# Side-chain replacements in a minibinder against a bacterial DUF86 protein

The target is a bacterial DUF86 domain-containing protein: MGNKTVVYKQKVQDNLAESRKHLLRLENAFDALGQNYTFPMSKDTFSKILSSVEHLAYSDQIIYRFSKLQDCMGAKLFRSVLLYEGENINKPFLDILNQLEAINIINVDEWFEIRDLRNEIAHEYDDDEEKAIEIINAIFKLRDELDTILRAVESLII

The starting binder has 83 residues: LVDLVEALIKQSDNPPEAIILLLYRALKSGDAETFSAVHRIAVHFFLFHDDDDDDDYDDDDDDDDDDAFDDFFFLTLQYAKRQ

This is the structural model for those sequences.
Amino acid sequence: MGNKTVVYKQKVQDNLAESRKHLLRLENAFDALGQNYTFPMSKDTFSKILSSVEHLAYSDQIIYRFSKLQDCMGAKLFRSVLLYEGENINKPFLDILNQLEAINIINVDEWFEIRDLRNEIAHEYDDDEEKAIEIINAIFKLRDELDTILRAVESLII
Amino acid sequence: LVDLVEALIKQSDNPPEAIILLLYRALKSGDAETFSAVHRIAVHFFLFHDDDDDDDYDDDDDDDDDDAFDDFFFLTLQYAKRQ
Repeated sequence: MGNKTVVYKQKVQDNLAESRKHLLRLENAFDALGQNYTFPMSKDTFSKILSSVEHLAYSDQIIYRFSKLQDCMGAKLFRSVLLYEGENINKPFLDILNQLEAINIINVDEWFEIRDLRNEIAHEYDDDEEKAIEIINAIFKLRDELDTILRAVESLII
Repeated sequence: LVDLVEALIKQSDNPPEAIILLLYRALKSGDAETFSAVHRIAVHFFLFHDDDDDDDYDDDDDDDDDDAFDDFFFLTLQYAKRQ
């Protein structure tokens, strides 16, 4: 195990720590809302969230942390894992994802679902109550996959 | 008021820091109108800004923006408790 492998392991650990911070904040926000609401939530439930500045702040946290977690994983974590594995990372992102799937880190179709949701959030023009409900419920559904990916990376670099 | 707040934020060298400063000042002075105006702009800034959508991943996610969001979140909770 060469000097580069130790450096790349540290980069993966740093990116995991950032990702875990985002996921923890995301999960804590769902837990906080879960004291008053059930997920996946109904349209009737969301009107109650809109009337509470506190509950809306936790909804904002969910959306923000999902976006940051997905960005961190896609922009930094995935490439650092391949560097740790001794692979070339100067290639199209789809090739990065296919290699990660080959070593059982991700499911490519599920990652594209996560990326599509992140892109939907970034392109939201006006806050539509029905759209906000759909986004938060989709994040609730997808959060377990994000944790599964992080655990796979953690197991790989032991 | 909202137009003026937005102009101040857009002219800033560090928009996240300007947002936090304006929220802090409004909270300390009890100026609910200013707080609400800055808060609406902050939500759009942190959550709903338009990105170039080819190759979506941007390498400039830095800790400064994340720290500003943490401050925004805590100031919002402090405001909610005073209500």

The site is largely helical. Target V53, A57, Y58, I63 and Y64 offer nonpolar surface around E54, D60 and Q61, while target K21, R25 and R65 form a positively charged cluster. The binder meets the site with helices 3 and 4 and the aspartate-rich loop between them.

All structures and outcomes here are computed rather than measured, so read every effect on binding as a prediction. Each round alters the reference, meaning the best design so far, and is compared with it. Replacements are always in the binder.

## Round 1: F73→W

Binder F73, in helix 4, rests on target A57, Y58 and Q61. With tryptophan there, predicted affinity falls, and the starting design remains the reference. W73 keeps those partners and hydrogen-bonds to the target A57 backbone, but the binder shifts and its Y57 loses target G74 and F93. Accommodating the larger ring may cost more than the bond returns.

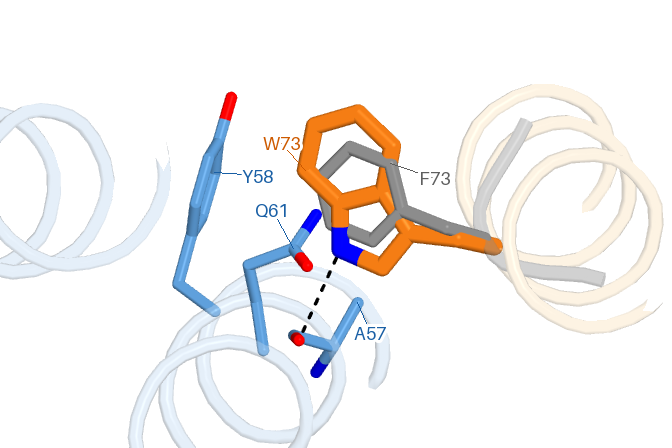
F73→W beside target A57, Y58 and Q61, with the old side chain gray, the new one orange and target residues blue. In every panel, a dashed line is a polar contact in that particular model; a bond that most other predictions lack is treated as absent in the text.

## Round 2: F69→L

Also in helix 4, F69 lies against target Q61 and Y64. Leucine is predicted to impair binding severely and is dropped. The variant cannot be placed reliably on the target, perhaps because this patch needs a broad aromatic face.

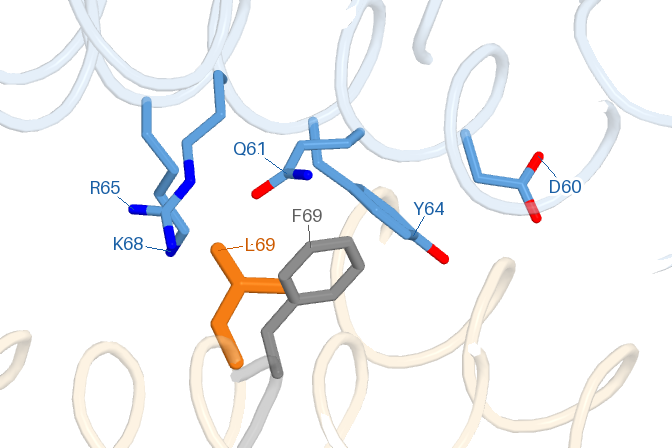
F69→L with target D60, Q61, Y64, R65 and K68.

## Round 3: F48→W + D65→L

F48 in helix 3 contacts target E124, and loop residue D65 grazes target Y64. The pair is predicted to be neutral and is not kept. W48 adds target I63, I121, D126 and I135, but binder Y57 loses target G74 and F93, possibly cancelling the gain.

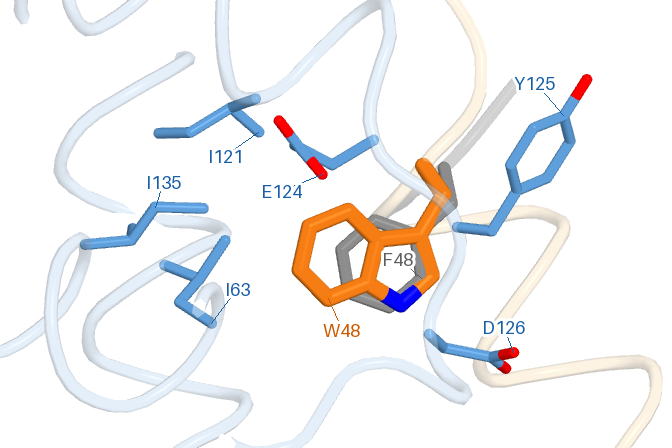
F48→W among target I63, I121, E124, Y125, D126 and I135.

## Round 4: F46→K + L47→M + Y57→F

In helix 3, F46 brushes target Y64 and L47 meets target D60 and I63. Loop residue Y57 hydrogen-bonds to target Q70 and W111. The modelled interaction gets far weaker, so the reference stands. No dependable bound arrangement emerges. Losing the tyrosine hydroxyl or adding charge to helix 3 could matter, but the effects cannot be separated.

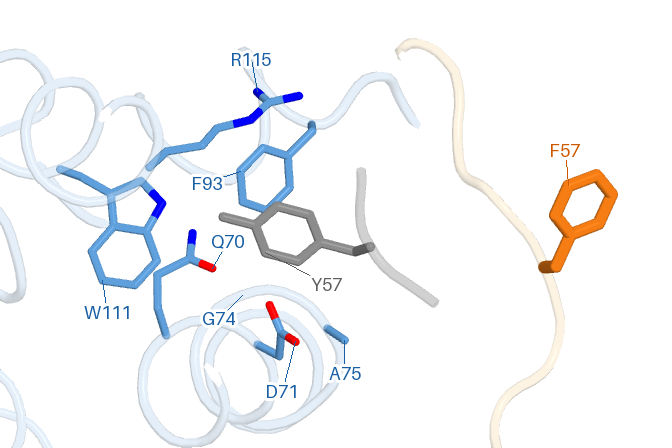
Y57→F, laid onto the earlier design's pose, near target Q70, D71, F93 and W111.

## Round 5: D59→Y + F69→Y

Loop residue D59 just reaches target A75, while F69 lies on target Q61 and Y64. Predicted affinity rises, and both replacements enter the reference. Y59 settles against target D71, A75 and K76. Y69 keeps the ring contacts and hydrogen-bonds to the backbone of target D60 and Q61, and binder D70 gains a salt bridge to target K21. Either tyrosine could be responsible.

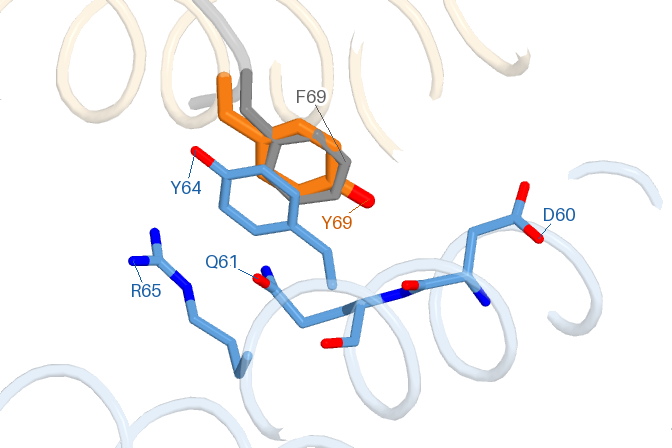
F69→Y beside target D60, Q61, Y64 and R65.

## Round 6: D3→E

D3, in helix 1, has no lasting contact with the target. Predicted affinity is essentially unchanged, and D3 stays. Glutamate finds no partner either, as might be expected when the charge is preserved away from the interface.

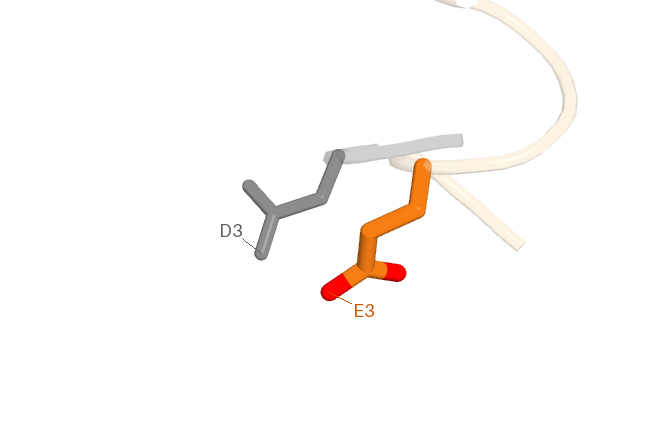
D3→E, with no target residue close enough to draw.

## Round 7: H44→Y + F48→I + D70→S

In helix 3, H44 skims target Y125 and F48 meets target E124. In helix 4, D70 forms salt bridges with target K21, R25 and R65. The variant is far inferior by the score and is discarded. Y44 has no stable partner, I48 makes only glancing contacts, and S70 offers just a hydrogen bond to target R25. Lost charge pairing is a plausible cause, though not an isolated one.

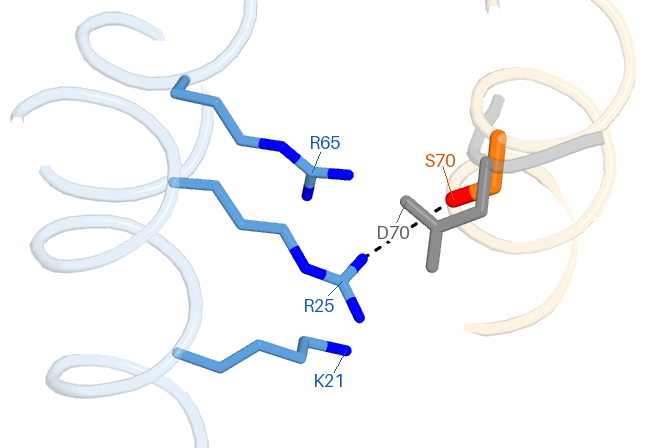
D70→S facing target K21, R25 and R65.

## Round 8: F48→Y + Y59→D

Binder F48 touches target E124, and binder Y59 lies on target D71, A75 and K76. The modelled interaction holds steady, so the reference is retained. Y48 adds target I121, while D59 disengages. This hints that Y69 mattered more in round 5, although Y48 could be masking a loss.

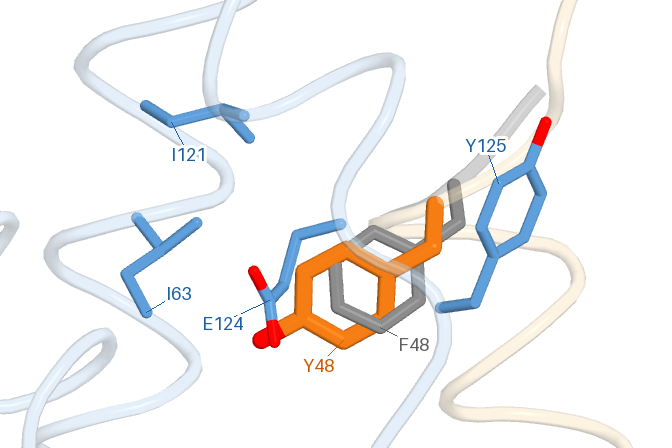
F48→Y near target I63, I121, E124 and Y125.

## Round 9: L77→H

L77, in helix 4, leans on target E54. Histidine is predicted to be strongly deleterious, and leucine stays. The binder no longer has a well-defined position on the target. Despite its acidic partner, this position seems to need nonpolar packing.

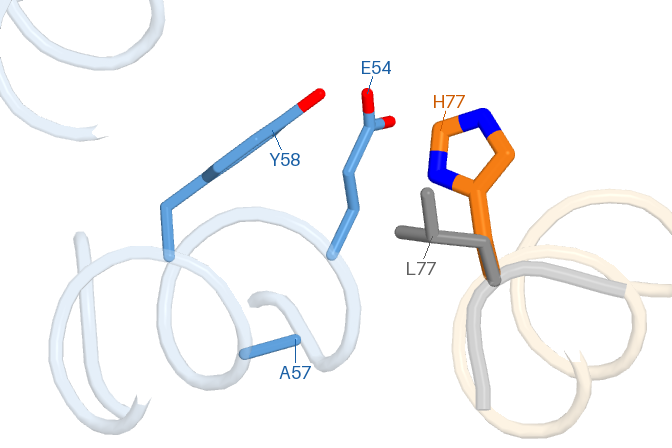
L77→H beside target E54, A57 and Y58.

## Round 10: D62→E + F73→W + T76→V

Loop residue D62 has no regular partner. F73 covers target A57, Y58 and Q61, and T76, a helical turn along, grazes target V53 and A57. Predicted affinity falls sharply, and nothing is kept. There is no trustworthy complex to inspect. W73 is a suspect after round 1, but the other replacements may contribute.

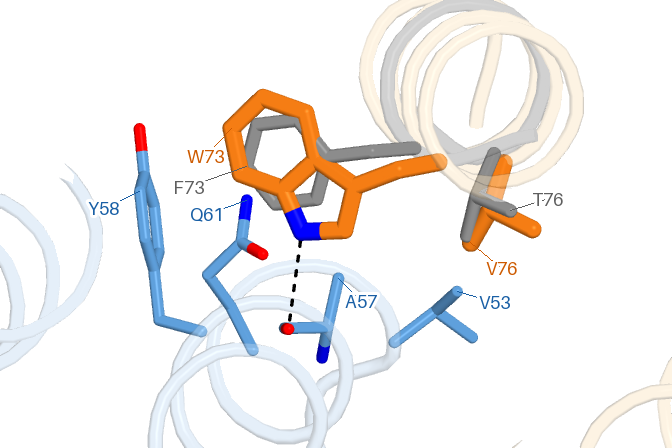
F73→W + T76→V with target V53, A57, Y58 and Q61.

## Round 11: D50→A

D50 sits in the loop without a persistent target contact. Alanine is predicted to be neutral and is not adopted in this round. A50 brushes target A122 and H123, while binder F48 loses target E124 and binder Y59 loses target D71. Those contacts appear to count for little.

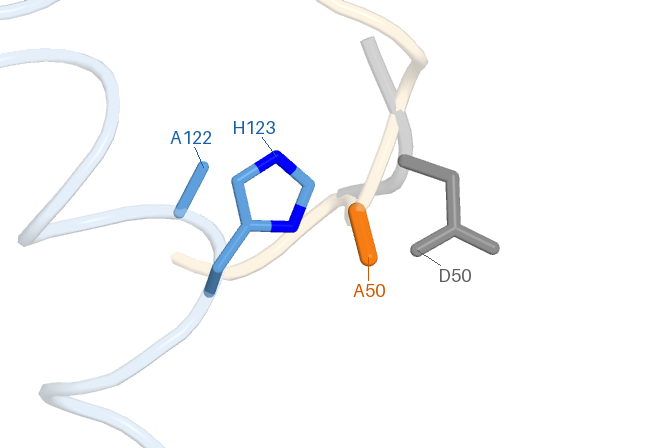
D50→A near target A122 and H123.

## Round 12: D50→A + D51→N + F73→M

Neither loop aspartate engages the target consistently, whereas F73 rests on target A57, Y58 and Q61. The combination is predicted to improve binding and becomes the reference.

M73 retains target A57 and Y58, N51 lightly touches target D71 and R118, and A50 stays free. Binder D67 gains a salt bridge to target K21, and binder D56 reaches target F93. Methionine's flexibility may help, as may removing a negative charge near target D71, but neither is tested alone.

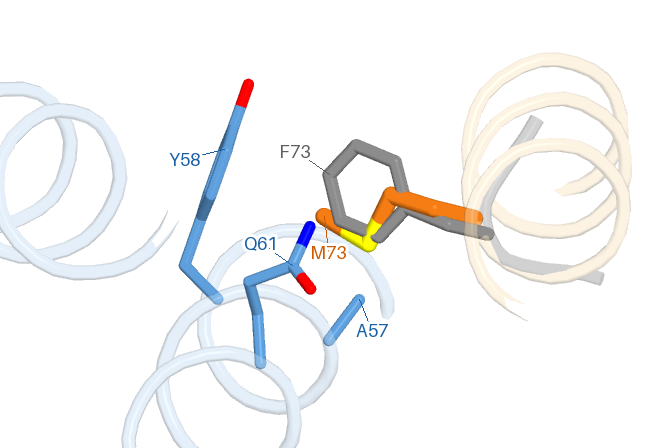
F73→M against target A57, Y58 and Q61.

## Round 13: F48→I

Binder F48 now lies against target Y125. With isoleucine the modelled interaction gets weaker, so phenylalanine stays. I48 makes no sustained contact, and binder D56 loses target F93. The shorter, β-branched side chain probably lacks a ring's reach.

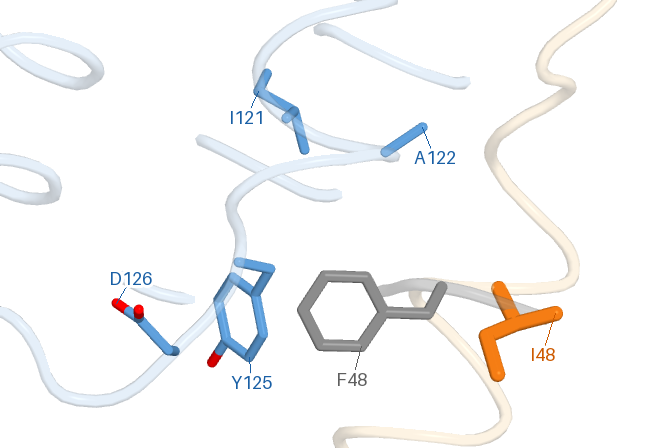
F48→I with target I121, A122, Y125 and D126.

## Round 14: L47→F + Y69→F

Binder L47 nestles among target I63, Y64 and Y125, and binder Y69 contacts target Q61 and Y64. Together the replacements are predicted to impair binding greatly and are rejected. No convincing placement is found. Since F69 was workable in the starting design, crowding at 47 is a reasonable guess, though the lost hydroxyl may also count.

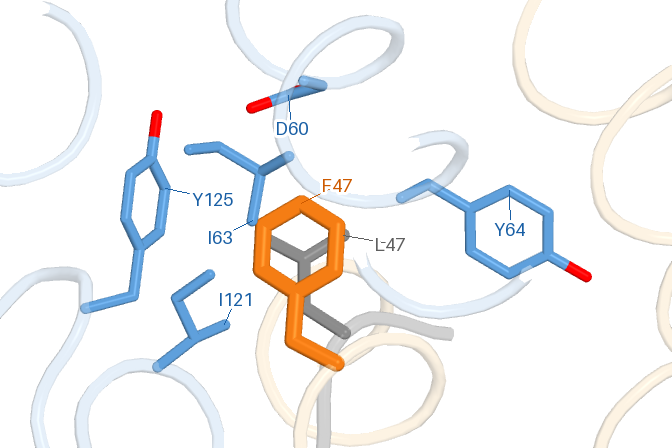
L47→F among target D60, I63, Y64, I121 and Y125.

## Round 15: Y57→N + D70→W

Binder Y57 now only skims target A75, while binder D70 pairs with target K21, R25 and R65. The result is far inferior by the score, leaving the reference unchanged. Its bound geometry is uncertain. Tryptophan adds bulk and cannot form those salt bridges, a likely problem, although N57 may share the blame.

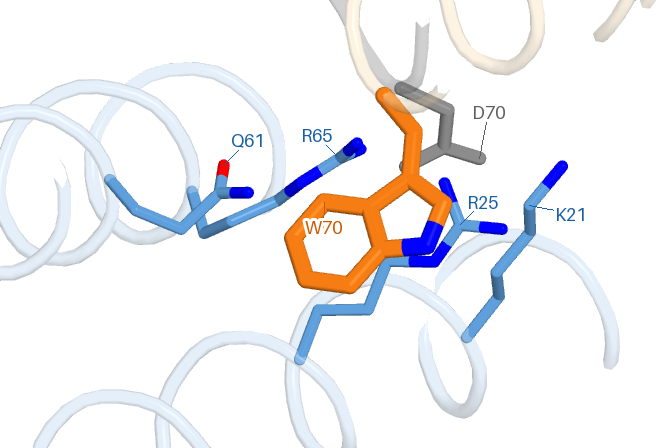
D70→W beside target K21, R25, Q61 and R65.

## Round 16: H39→Y

H39, in helix 3, has no stable target partner. Tyrosine is predicted to be beneficial and joins the reference. Its ring meets target L56, and it hydrogen-bonds to target D60. The binder shifts, bringing its V43 onto target D60 and moving its F48 from target Y125 to A122. The longer side chain seems to span a gap that histidine cannot.

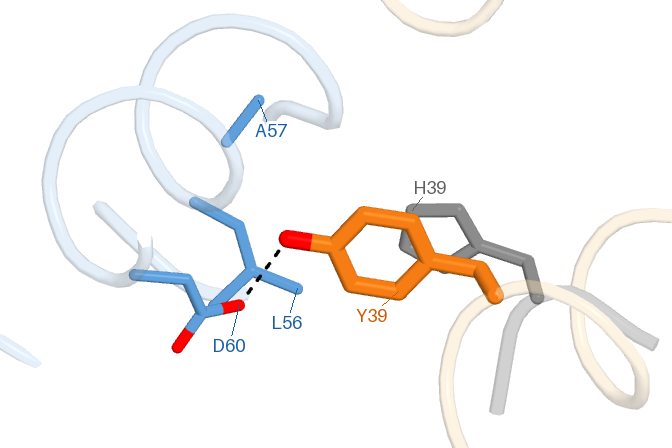
H39→Y with target L56, A57 and D60.

## Round 17: F48→H + M73→Q

Binder F48 sits on target A122, and binder M73 spans target A57, Y58 and Q61. Predicted affinity hardly moves, and neither replacement is kept. H48 still grazes target A122, and Q73 retains target A57 and Q61. Glutamine's flexible, methionine-like shape may make it tolerable.

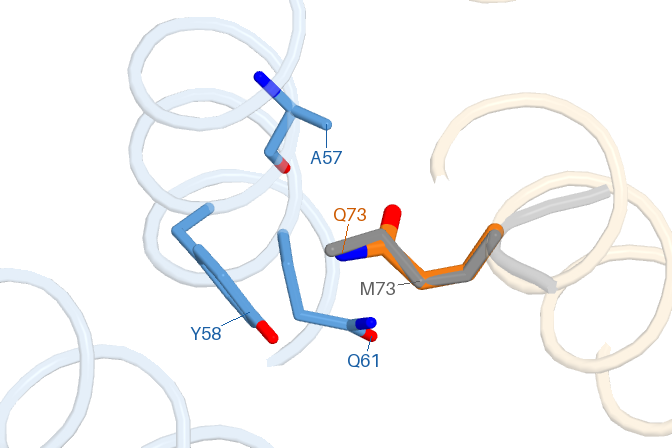
M73→Q against target A57, Y58 and Q61.

## Round 18: L47→I + N51→D + M73→L

L47 contacts target I63, Y64 and Y125; N51 brushes target K68, D71 and R118; and M73 covers target A57, Y58 and Q61. The set is predicted to be deleterious, so the reference holds.

I47 keeps the same partners, but D51 puts negative charge near target D71, and L73 reaches only target A57. The binder shifts, breaking the salt bridge from its D70 to target K21. Repulsion and reduced packing may both contribute.

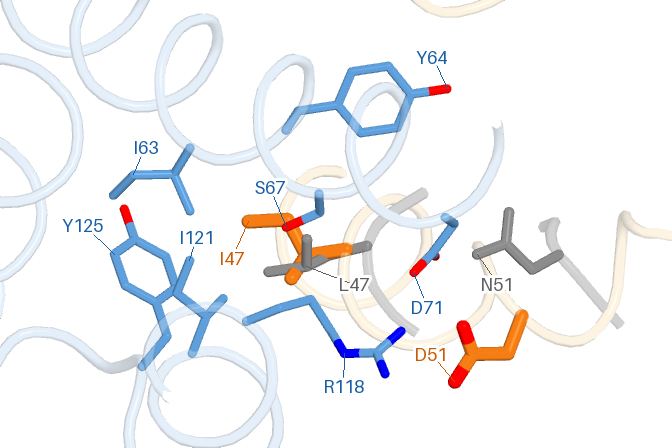
L47→I + N51→D near target I63, Y64, D71, R118 and Y125.

## The final design

The best design overall is the reference from round 16: LVDLVEALIKQSDNPPEAIILLLYRALKSGDAETFSAVYRIAVHFFLFHANDDDDDYDYDDDDDDDDAYDDFMFLTLQYAKRQ

It carries H39→Y + D50→A + D51→N + D59→Y + F69→Y + F73→M. It is far superior to the starting design by the score, and its interface is modelled with confidence.

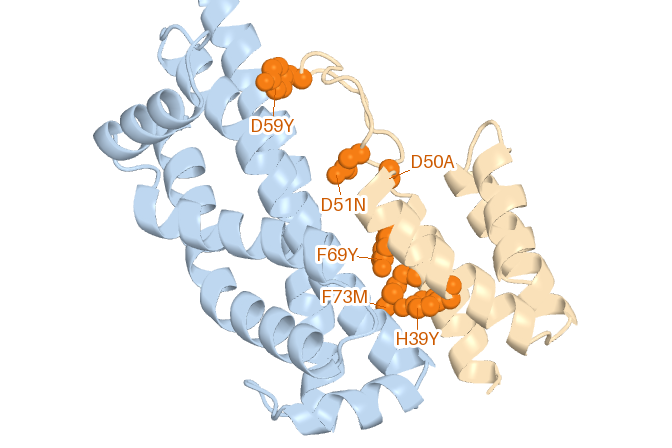
The final complex, with the target pale blue, the binder pale orange and side chains that differ from the start as orange spheres.

## What this target wants from a binder

On binder helix 4, the predictions favor an aromatic ring at 69, probably tyrosine, against target Q61 and Y64, and leucine at 77 against target E54 and Y58. Position 73 appears to suit a flexible, unbranched side chain such as methionine. Aspartates at 70 and loop position 67 complement target K21, R25 and R65, although D70 is only ever replaced alongside other residues.

On helix 3, they favor tyrosine at 39 to reach target L56 and D60, and leucine at 47 among target I63, Y64 and Y125. Position 48 tolerates several rings in the combinations tried. In the loop, a neutral residue at 51 seems preferable near target D71.

The clearest things to avoid, each predicted to impair binding on its own, are leucine at 69, histidine at 77, tryptophan at 73 and isoleucine at 48. Extra local contacts need not raise predicted affinity, so judge a replacement by what happens across the whole interface.